A helical minibinder against a DUF6471 domain protein

The target is a DUF6471 domain-containing protein from Betaproteobacteria: MSKRGRPIADAGAQQARPTEAQAKLDFEVEADLMLKRHMIRLDWGYQDLAEALKPLGITRTATAINRRINRGNFSAGFLLACLAAMRVEVTLRPEEGQADQAI

The starting design is a 90-residue minibinder: SRRTERLAVDMFRKMLLLLRRGRRSLREAAYDLLLFYEYFPDLFEEFARELAEELSEEEQERMIRLMEERGNLEAKRIFERAVREYRRRQ

In silico complex, binder last:
Amino acid sequence: MSKRGRPIADAGAQQARPTEAQAKLDFEVEADLMLKRHMIRLDWGYQDLAEALKPLGITRTATAINRRINRGNFSAGFLLACLAAMRVEVTLRPEEGQADQAI
Amino acid sequence: SRRTERLAVDMFRKMLLLLRRGRRSLREAAYDLLLFYEYFPDLFEEFARELAEELSEEEQERMIRLMEERGNLEAKRIFERAVREYRRRQ
Repeated sequence: MSKRGRPIADAGAQQARPTEAQAKLDFEVEADLMLKRHMIRLDWGYQDLAEALKPLGITRTATAINRRINRGNFSAGFLLACLAAMRVEVTLRPEEGQADQAI
Repeated sequence: SRRTERLAVDMFRKMLLLLRRGRRSLREAAYDLLLFYEYFPDLFEEFARELAEELSEEEQERMIRLMEERGNLEAKRIFERAVREYRRRQ
């Protein structure tokens, strides 16, 4: 079924282009979700994560890790360290269609 | 009860936020929802009711299909019930 409502009549459904600050927060939320999905899968609290980070050379209290994660603006390096501590493999795949640069 | 229950509530709210902003796919959301079913079945039922209210009819049907693709028929039935109850109230 084709849907062709006027955007003005459905202004609440329109996704305005995000500001840079909003976009940044969205991606910080995505990183937070990634960490918490694996913490849930493993049934890990922040103490477990803190212990698992020590062999990787990161020594911080569970309280400090909890605060850093829930503040939401942790570094990409910290994200990768936490995923490694949870033994999560990070695989990056280009989206299809990137060959449009072939001339 | 698992000690990560608070994380699950926080995850669900953030998953909904990203869905509303167009940053998260239904496939990604289905994966998280089935995790909630596995570890937090009581929360899953409540989350399913909230999600049914947030999704369009097309999105509801896609979510049902995604749950079926992953082989979780009980989660599928719970979500289907939440969708039917929501639609009945409309």

The binder lays its first helix along a target helix. Binder L7, M11 and L18 cover a strip running from target V29 through L33 to I40, while D10, K14 and R21 form salt bridges with target K36, D32 and D26. The binder's second helix faces target R37 and R41, and its N-terminal loop reaches target D43 and D48. All structures and binding effects here come from prediction, and none is measured. Substitutions are always in the binder, and each mutant is built on and compared with the current lead, initially the starting design.

With D32F and F36Y, the binder is predicted to bind the target much as before. Binder D32 gives up its salt bridge to target R37, the phenylalanine only brushes target L33, and Y36 loses a faint contact with target I40. The pose shifts, so a new hydrogen bond from binder S1 to target D43 may be compensating.

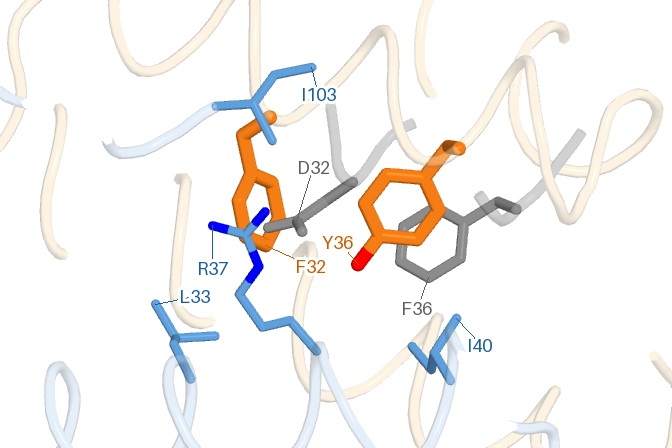
D32F and F36Y near target L33, R37 and I40, with old side chains gray, new ones orange and target residues blue. Throughout, dashed lines are the polar contacts of just the one model drawn; the text goes by what most predictions agree on, which may be fewer bonds.

If the binder takes on A8Y, K14Y and M15S, its engagement will likely be severely impaired. No reliable complex emerges, so there are no new contacts to read. K14 had lain against target V29 and L33 and paired with target D32, a charge pairing tyrosine cannot make. A bulky Y8 might also crowd target I40.

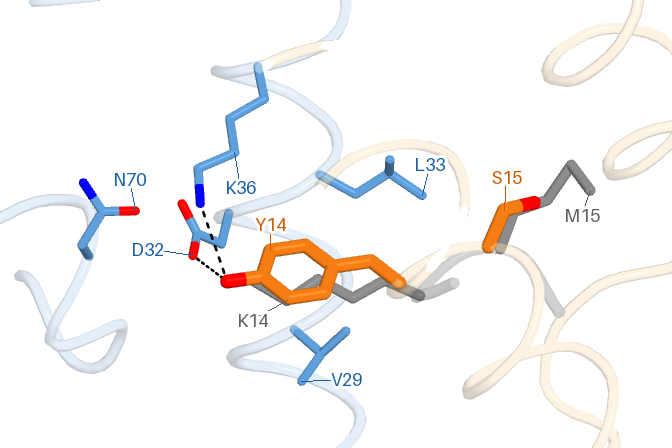
K14Y and M15S beside target V29, D32, L33 and K36.

Here D32F with Y39H keeps predicted binding steady. F32 rests on target L33, and H39 retains the contact with target R41 while adding I40. Again the salt bridge to target R37 goes and S1 gains its hydrogen bond, suggesting that this bridge is replaceable.

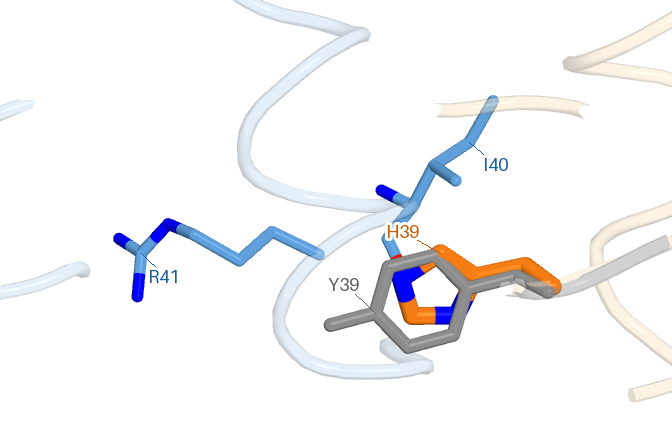
Y39H beside target I40 and R41, with the old binder laid onto the new pose.

Once A8L, D10N and L18R are adopted, the binder is expected to bind far more loosely, and it cannot be placed with confidence. D10N removes the charge that paired with target K36, L18R puts a charge where leucine covered target V29, and A8L adds bulk near target I40. Any of these could be responsible.

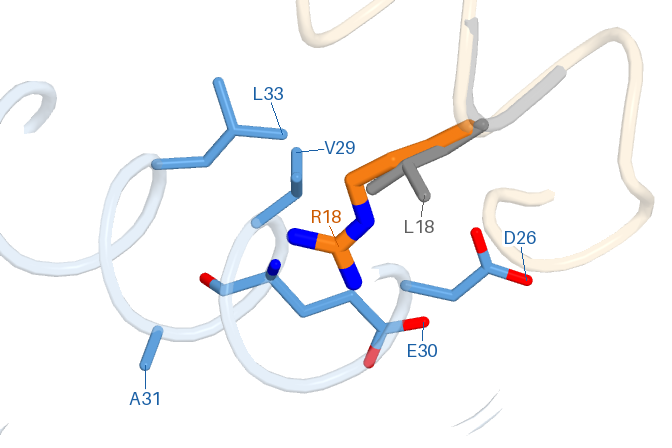
L18R near target D26, V29 and E30, with the mutant laid onto the earlier design's pose.

In a word, the prediction for L7I with K14R is neutral. Isoleucine meets the same target residues as leucine: K36, M39, I40 and Y46. Arginine keeps the salt bridge to target D32 and adds a hydrogen bond to the backbone of target N70, while binder D10 loses its bridge to K36. Both substitutions preserve side-chain character, which probably explains the tolerance.

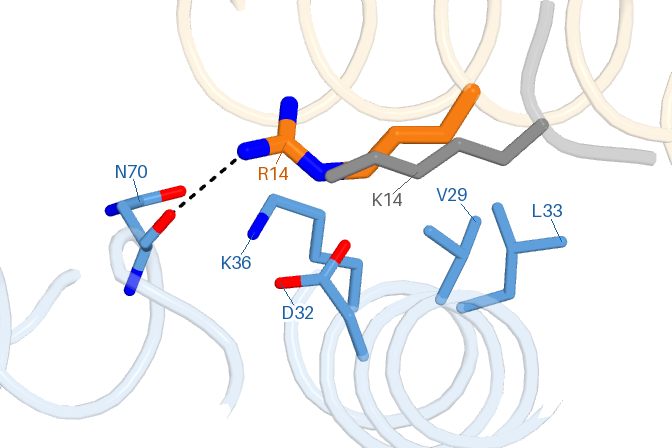
K14R among target V29, D32, L33, K36 and N70.

Carrying R2N and R20H, the binder should bind about as readily as before. R2 had hydrogen-bonded to the backbone of target I40 and leaned on D43, and asparagine does neither. H20 and binder L19 pick up target I8, near the target's N-terminus, for no net gain.

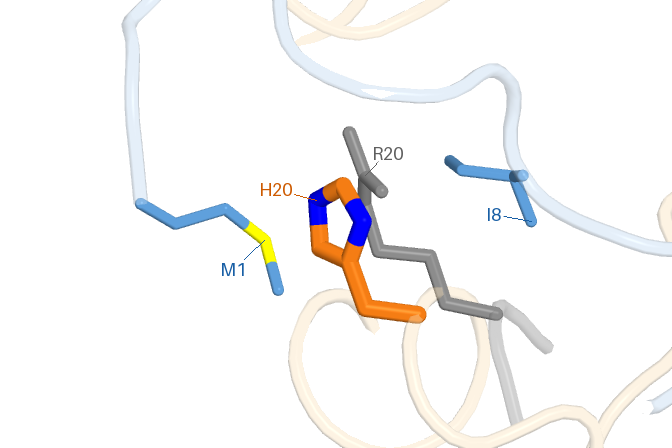
R20H near target M1 and I8.

With R2E, T4R and R20Y, engagement will likely be impaired. R4 takes over the hydrogen bond to the backbone of target I40 and pairs with D43, while E2 makes no lasting contact and Y20 grazes target R6. Binder L7, however, loses target M39 and Y46. I suspect the new polar contacts do not repay that lost hydrophobic packing.

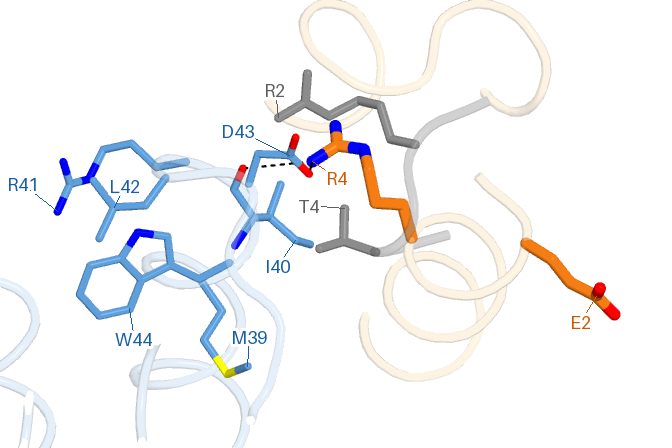
T4R and R2E near target I40, D43 and W44.

Here R23K with F40Y lowers predicted binding. Arginine lay across target F27 and formed a salt bridge with D26, whereas lysine merely rests against D26. Y40 meets target I40 as phenylalanine did. The flat guanidinium group may suit this aromatic and acidic patch better, though the pair is not separated.

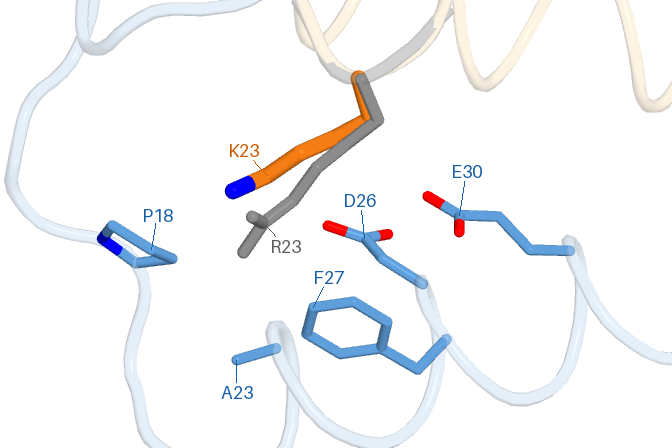
R23K near target D26, F27 and E30.

With M11A and Y39N in place, the binder is predicted to bind more tightly, and this mutant becomes the current lead. Methionine sat against target L33, K36, R37 and I40, while alanine makes only glancing contacts. N39 trades target R41 for I40. Binder L17 now reaches target V29 and R24 reaches L33, so smaller side chains may let the helices seat better.

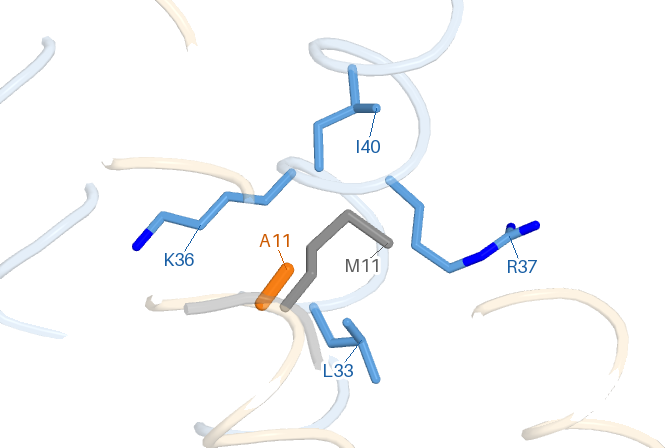
M11A facing target L33, K36, R37 and I40.

My one-word forecast for A11Y, L18H and L55M is worse. Y11 restores the contacts methionine had, and binder L17 comes off target V29. H18 keeps leucine's neighbors and hydrogen-bonds to target E30, while M55 skims the target's N-terminal segment. This fits a preference for a small residue at 11, although a more polar residue over V29 could also cost.

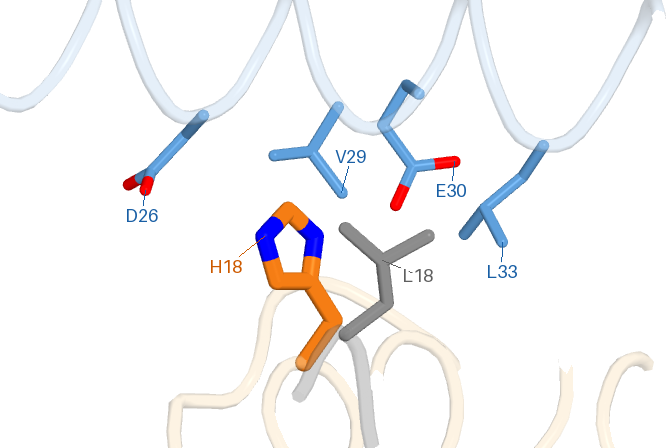
L18H near target D26, V29, E30 and L33.

Given R20E and L35V, the binder is expected to bind less readily. In the current lead, L35 spans target R37, I40 and R41, and the shorter valine misses I40. Position 20 loses only a fleeting contact with target G5, making the shortened side chain my likelier suspect.

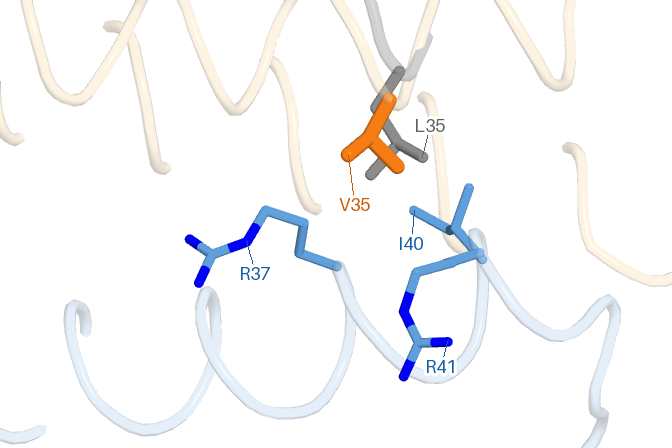
L35V facing target R37, I40 and R41.

If the binder takes on L17K, R24Q and E53Y, its engagement will likely be preserved. K17 still lies on target V29, presumably through its aliphatic stem. Q24 removes a positive charge near target R37 but loosens the contact with L33, changes that may cancel. Y53 only grazes target S2 and R4.

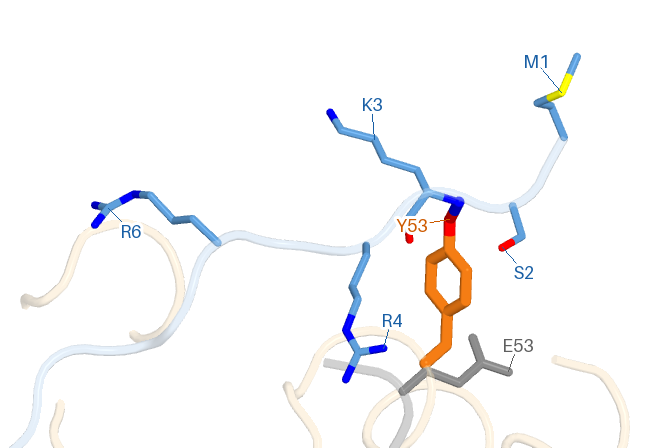
E53Y near target S2, K3 and R4.

Here R3K, L26F and E58S raise predicted binding, and all are carried into the new lead. K3 keeps the salt bridge to target D48 and swaps a backbone hydrogen bond to D43 for packing against D43 and W44. F26 finds target I8, binder T4 settles on target I40, and S58 stays clear of the interface. A better-fitting N-terminal loop is one plausible explanation.

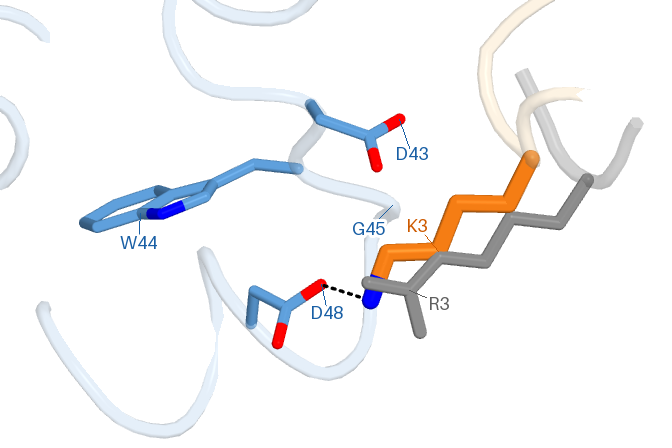
R3K near target D43, W44, G45 and D48.

Once M15W and E53A are introduced, modelled binding becomes far looser. Tryptophan presses on target L33, which methionine only skimmed, while A53 brushes target G5. Binder L17, R24 and L35 lose target V29, L33 and I40 respectively, as though the large ring wedges the surfaces apart.

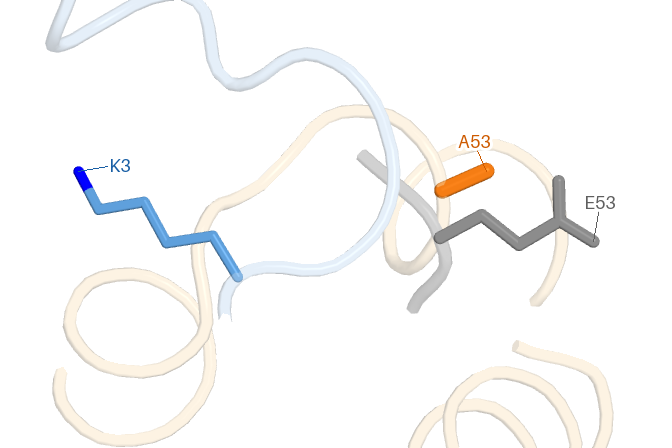
E53A near target K3.

I would sum up F26M with E59D as neutral in the prediction. Both positions let go of target I8, including E59's hydrogen bond to its backbone, while binder Y31 gains a hydrogen bond to target R37. The hold on I8 appears dispensable.

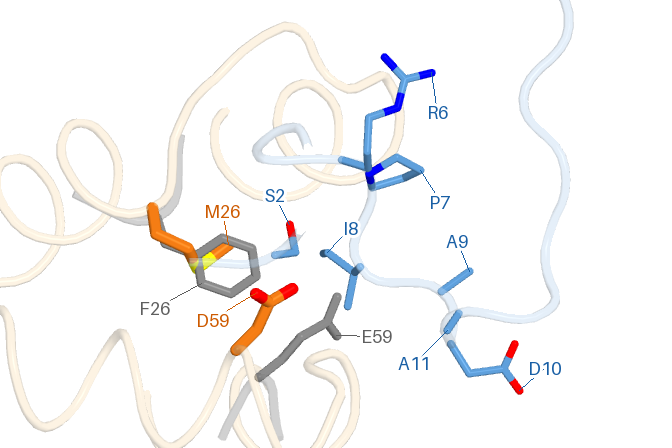
E59D and F26M near target R6, I8 and D10.

Bearing L7I, R21S and L35I, the binder is predicted to bind less readily. I7 keeps leucine's contacts, but S21 cannot replace arginine's salt bridge to target D26. I35 loses target R41 and only grazes R37 and I40. As with valine, a β-branched side chain seems to fill position 35 poorly.

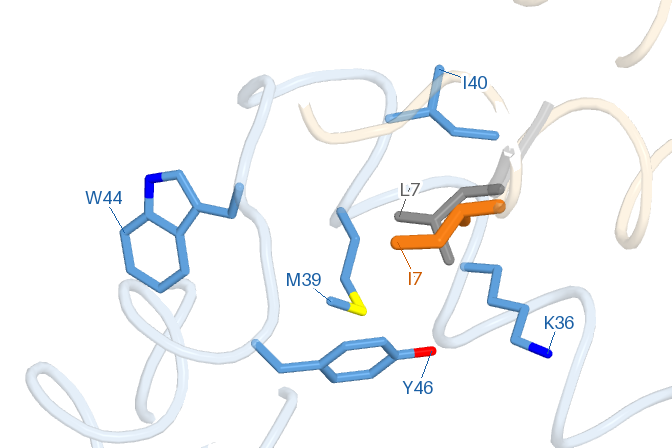
L7I against target K36, M39, I40 and Y46.

With L7I and L16G, engagement will likely be enhanced, and this mutant takes over as the current lead. I7 again keeps the same neighbors, binder A8 closes on target I40, and several contacts with target I8 disappear. Position 16 makes no steady target contact before or after. Since L7I also appears in neutral and weaker mutants, the contacts leave this gain unexplained.

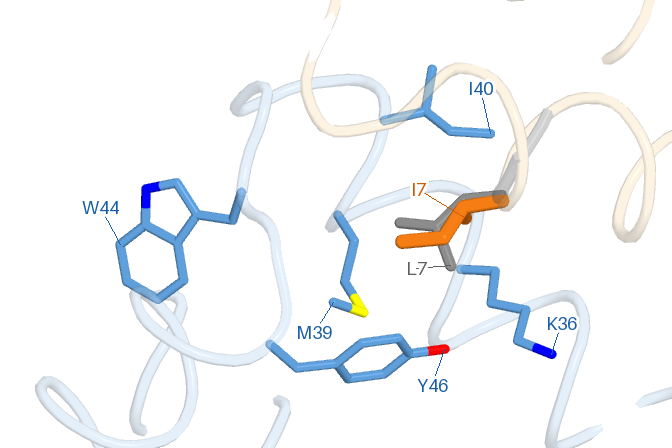
L7I beside target K36, M39, I40, W44 and Y46.

Here K14Y, L19Q and F36L sharply lower predicted binding, and the pose shifts. Y14 still covers target V29 and D32, but the salt bridge is gone. L36 slackens the contact with target I40, and Q19 brushes target I8 and A11. Both K14Y mutants fare very badly while K14R is tolerated, which argues for a positive charge here.

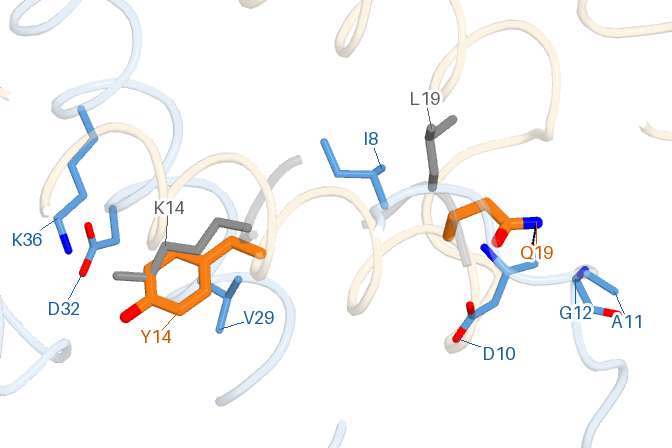
K14Y and L19Q with target I8, A11, V29, D32 and K36.

Once L19Y and E59M are adopted, the binder is expected to bind much more loosely. Neither position had a steady target contact, and only Y19 gains one, with target I8. The pose shifts, and binder L17, R24 and L35 lose the same contacts as in the M15W mutant. New salt bridges to target D26 and E30 apparently cannot compensate.

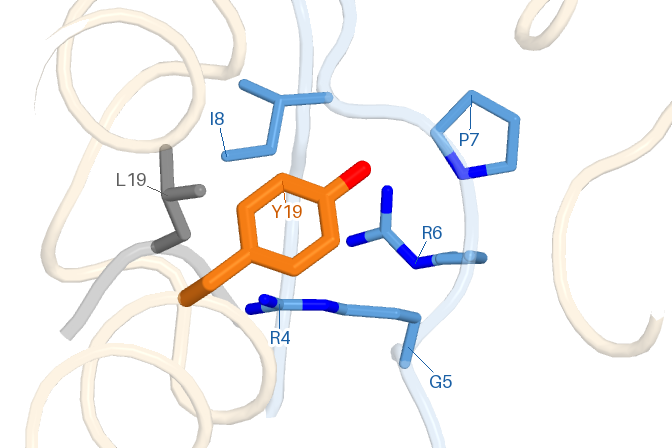
L19Y near target R6, P7 and I8.

The best design overall combines R3K, L7I, M11A, L16G, L26F, Y39N and E58S: SRKTERIAVDAFRKMGLLLRRGRRSFREAAYDLLLFYENFPDLFEEFARELAEELSESEQERMIRLMEERGNLEAKRIFERAVREYRRRQ

It is predicted to bind far better than the start, with a confidently modelled interface.

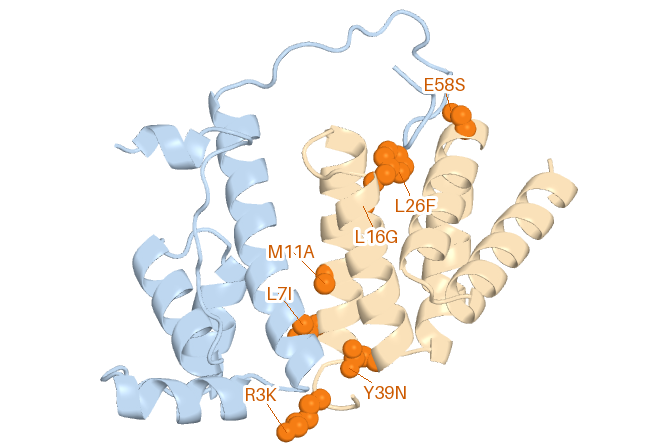
The final complex, with the target pale blue, the binder pale orange and side chains that differ from the start as orange spheres.

The predictions favor close hydrophobic coverage of the target strip from V29 to I40, with the caveat that every substitution is tested in company. That means leucine or isoleucine at binder position 7 against target M39, I40 and Y46, leucine at 18 over V29, and leucine at 35 and phenylalanine at 36 on I40. Alanine at 8 and 11 appears to let the helices approach closely. Around this core, the predictions favor positive side chains at binder 3, 14 and 21, facing target D48, D32 and D26, along with arginine at 23 over F27 and aspartate at 10 facing K36. They disfavor bulky replacements at 8, 11, 15 and 19, β-branching at 35 and loss of the charge at 14. Extra contacts with the target's N-terminal segment bring no consistent predicted benefit, least of all when packing on the central strip is lost.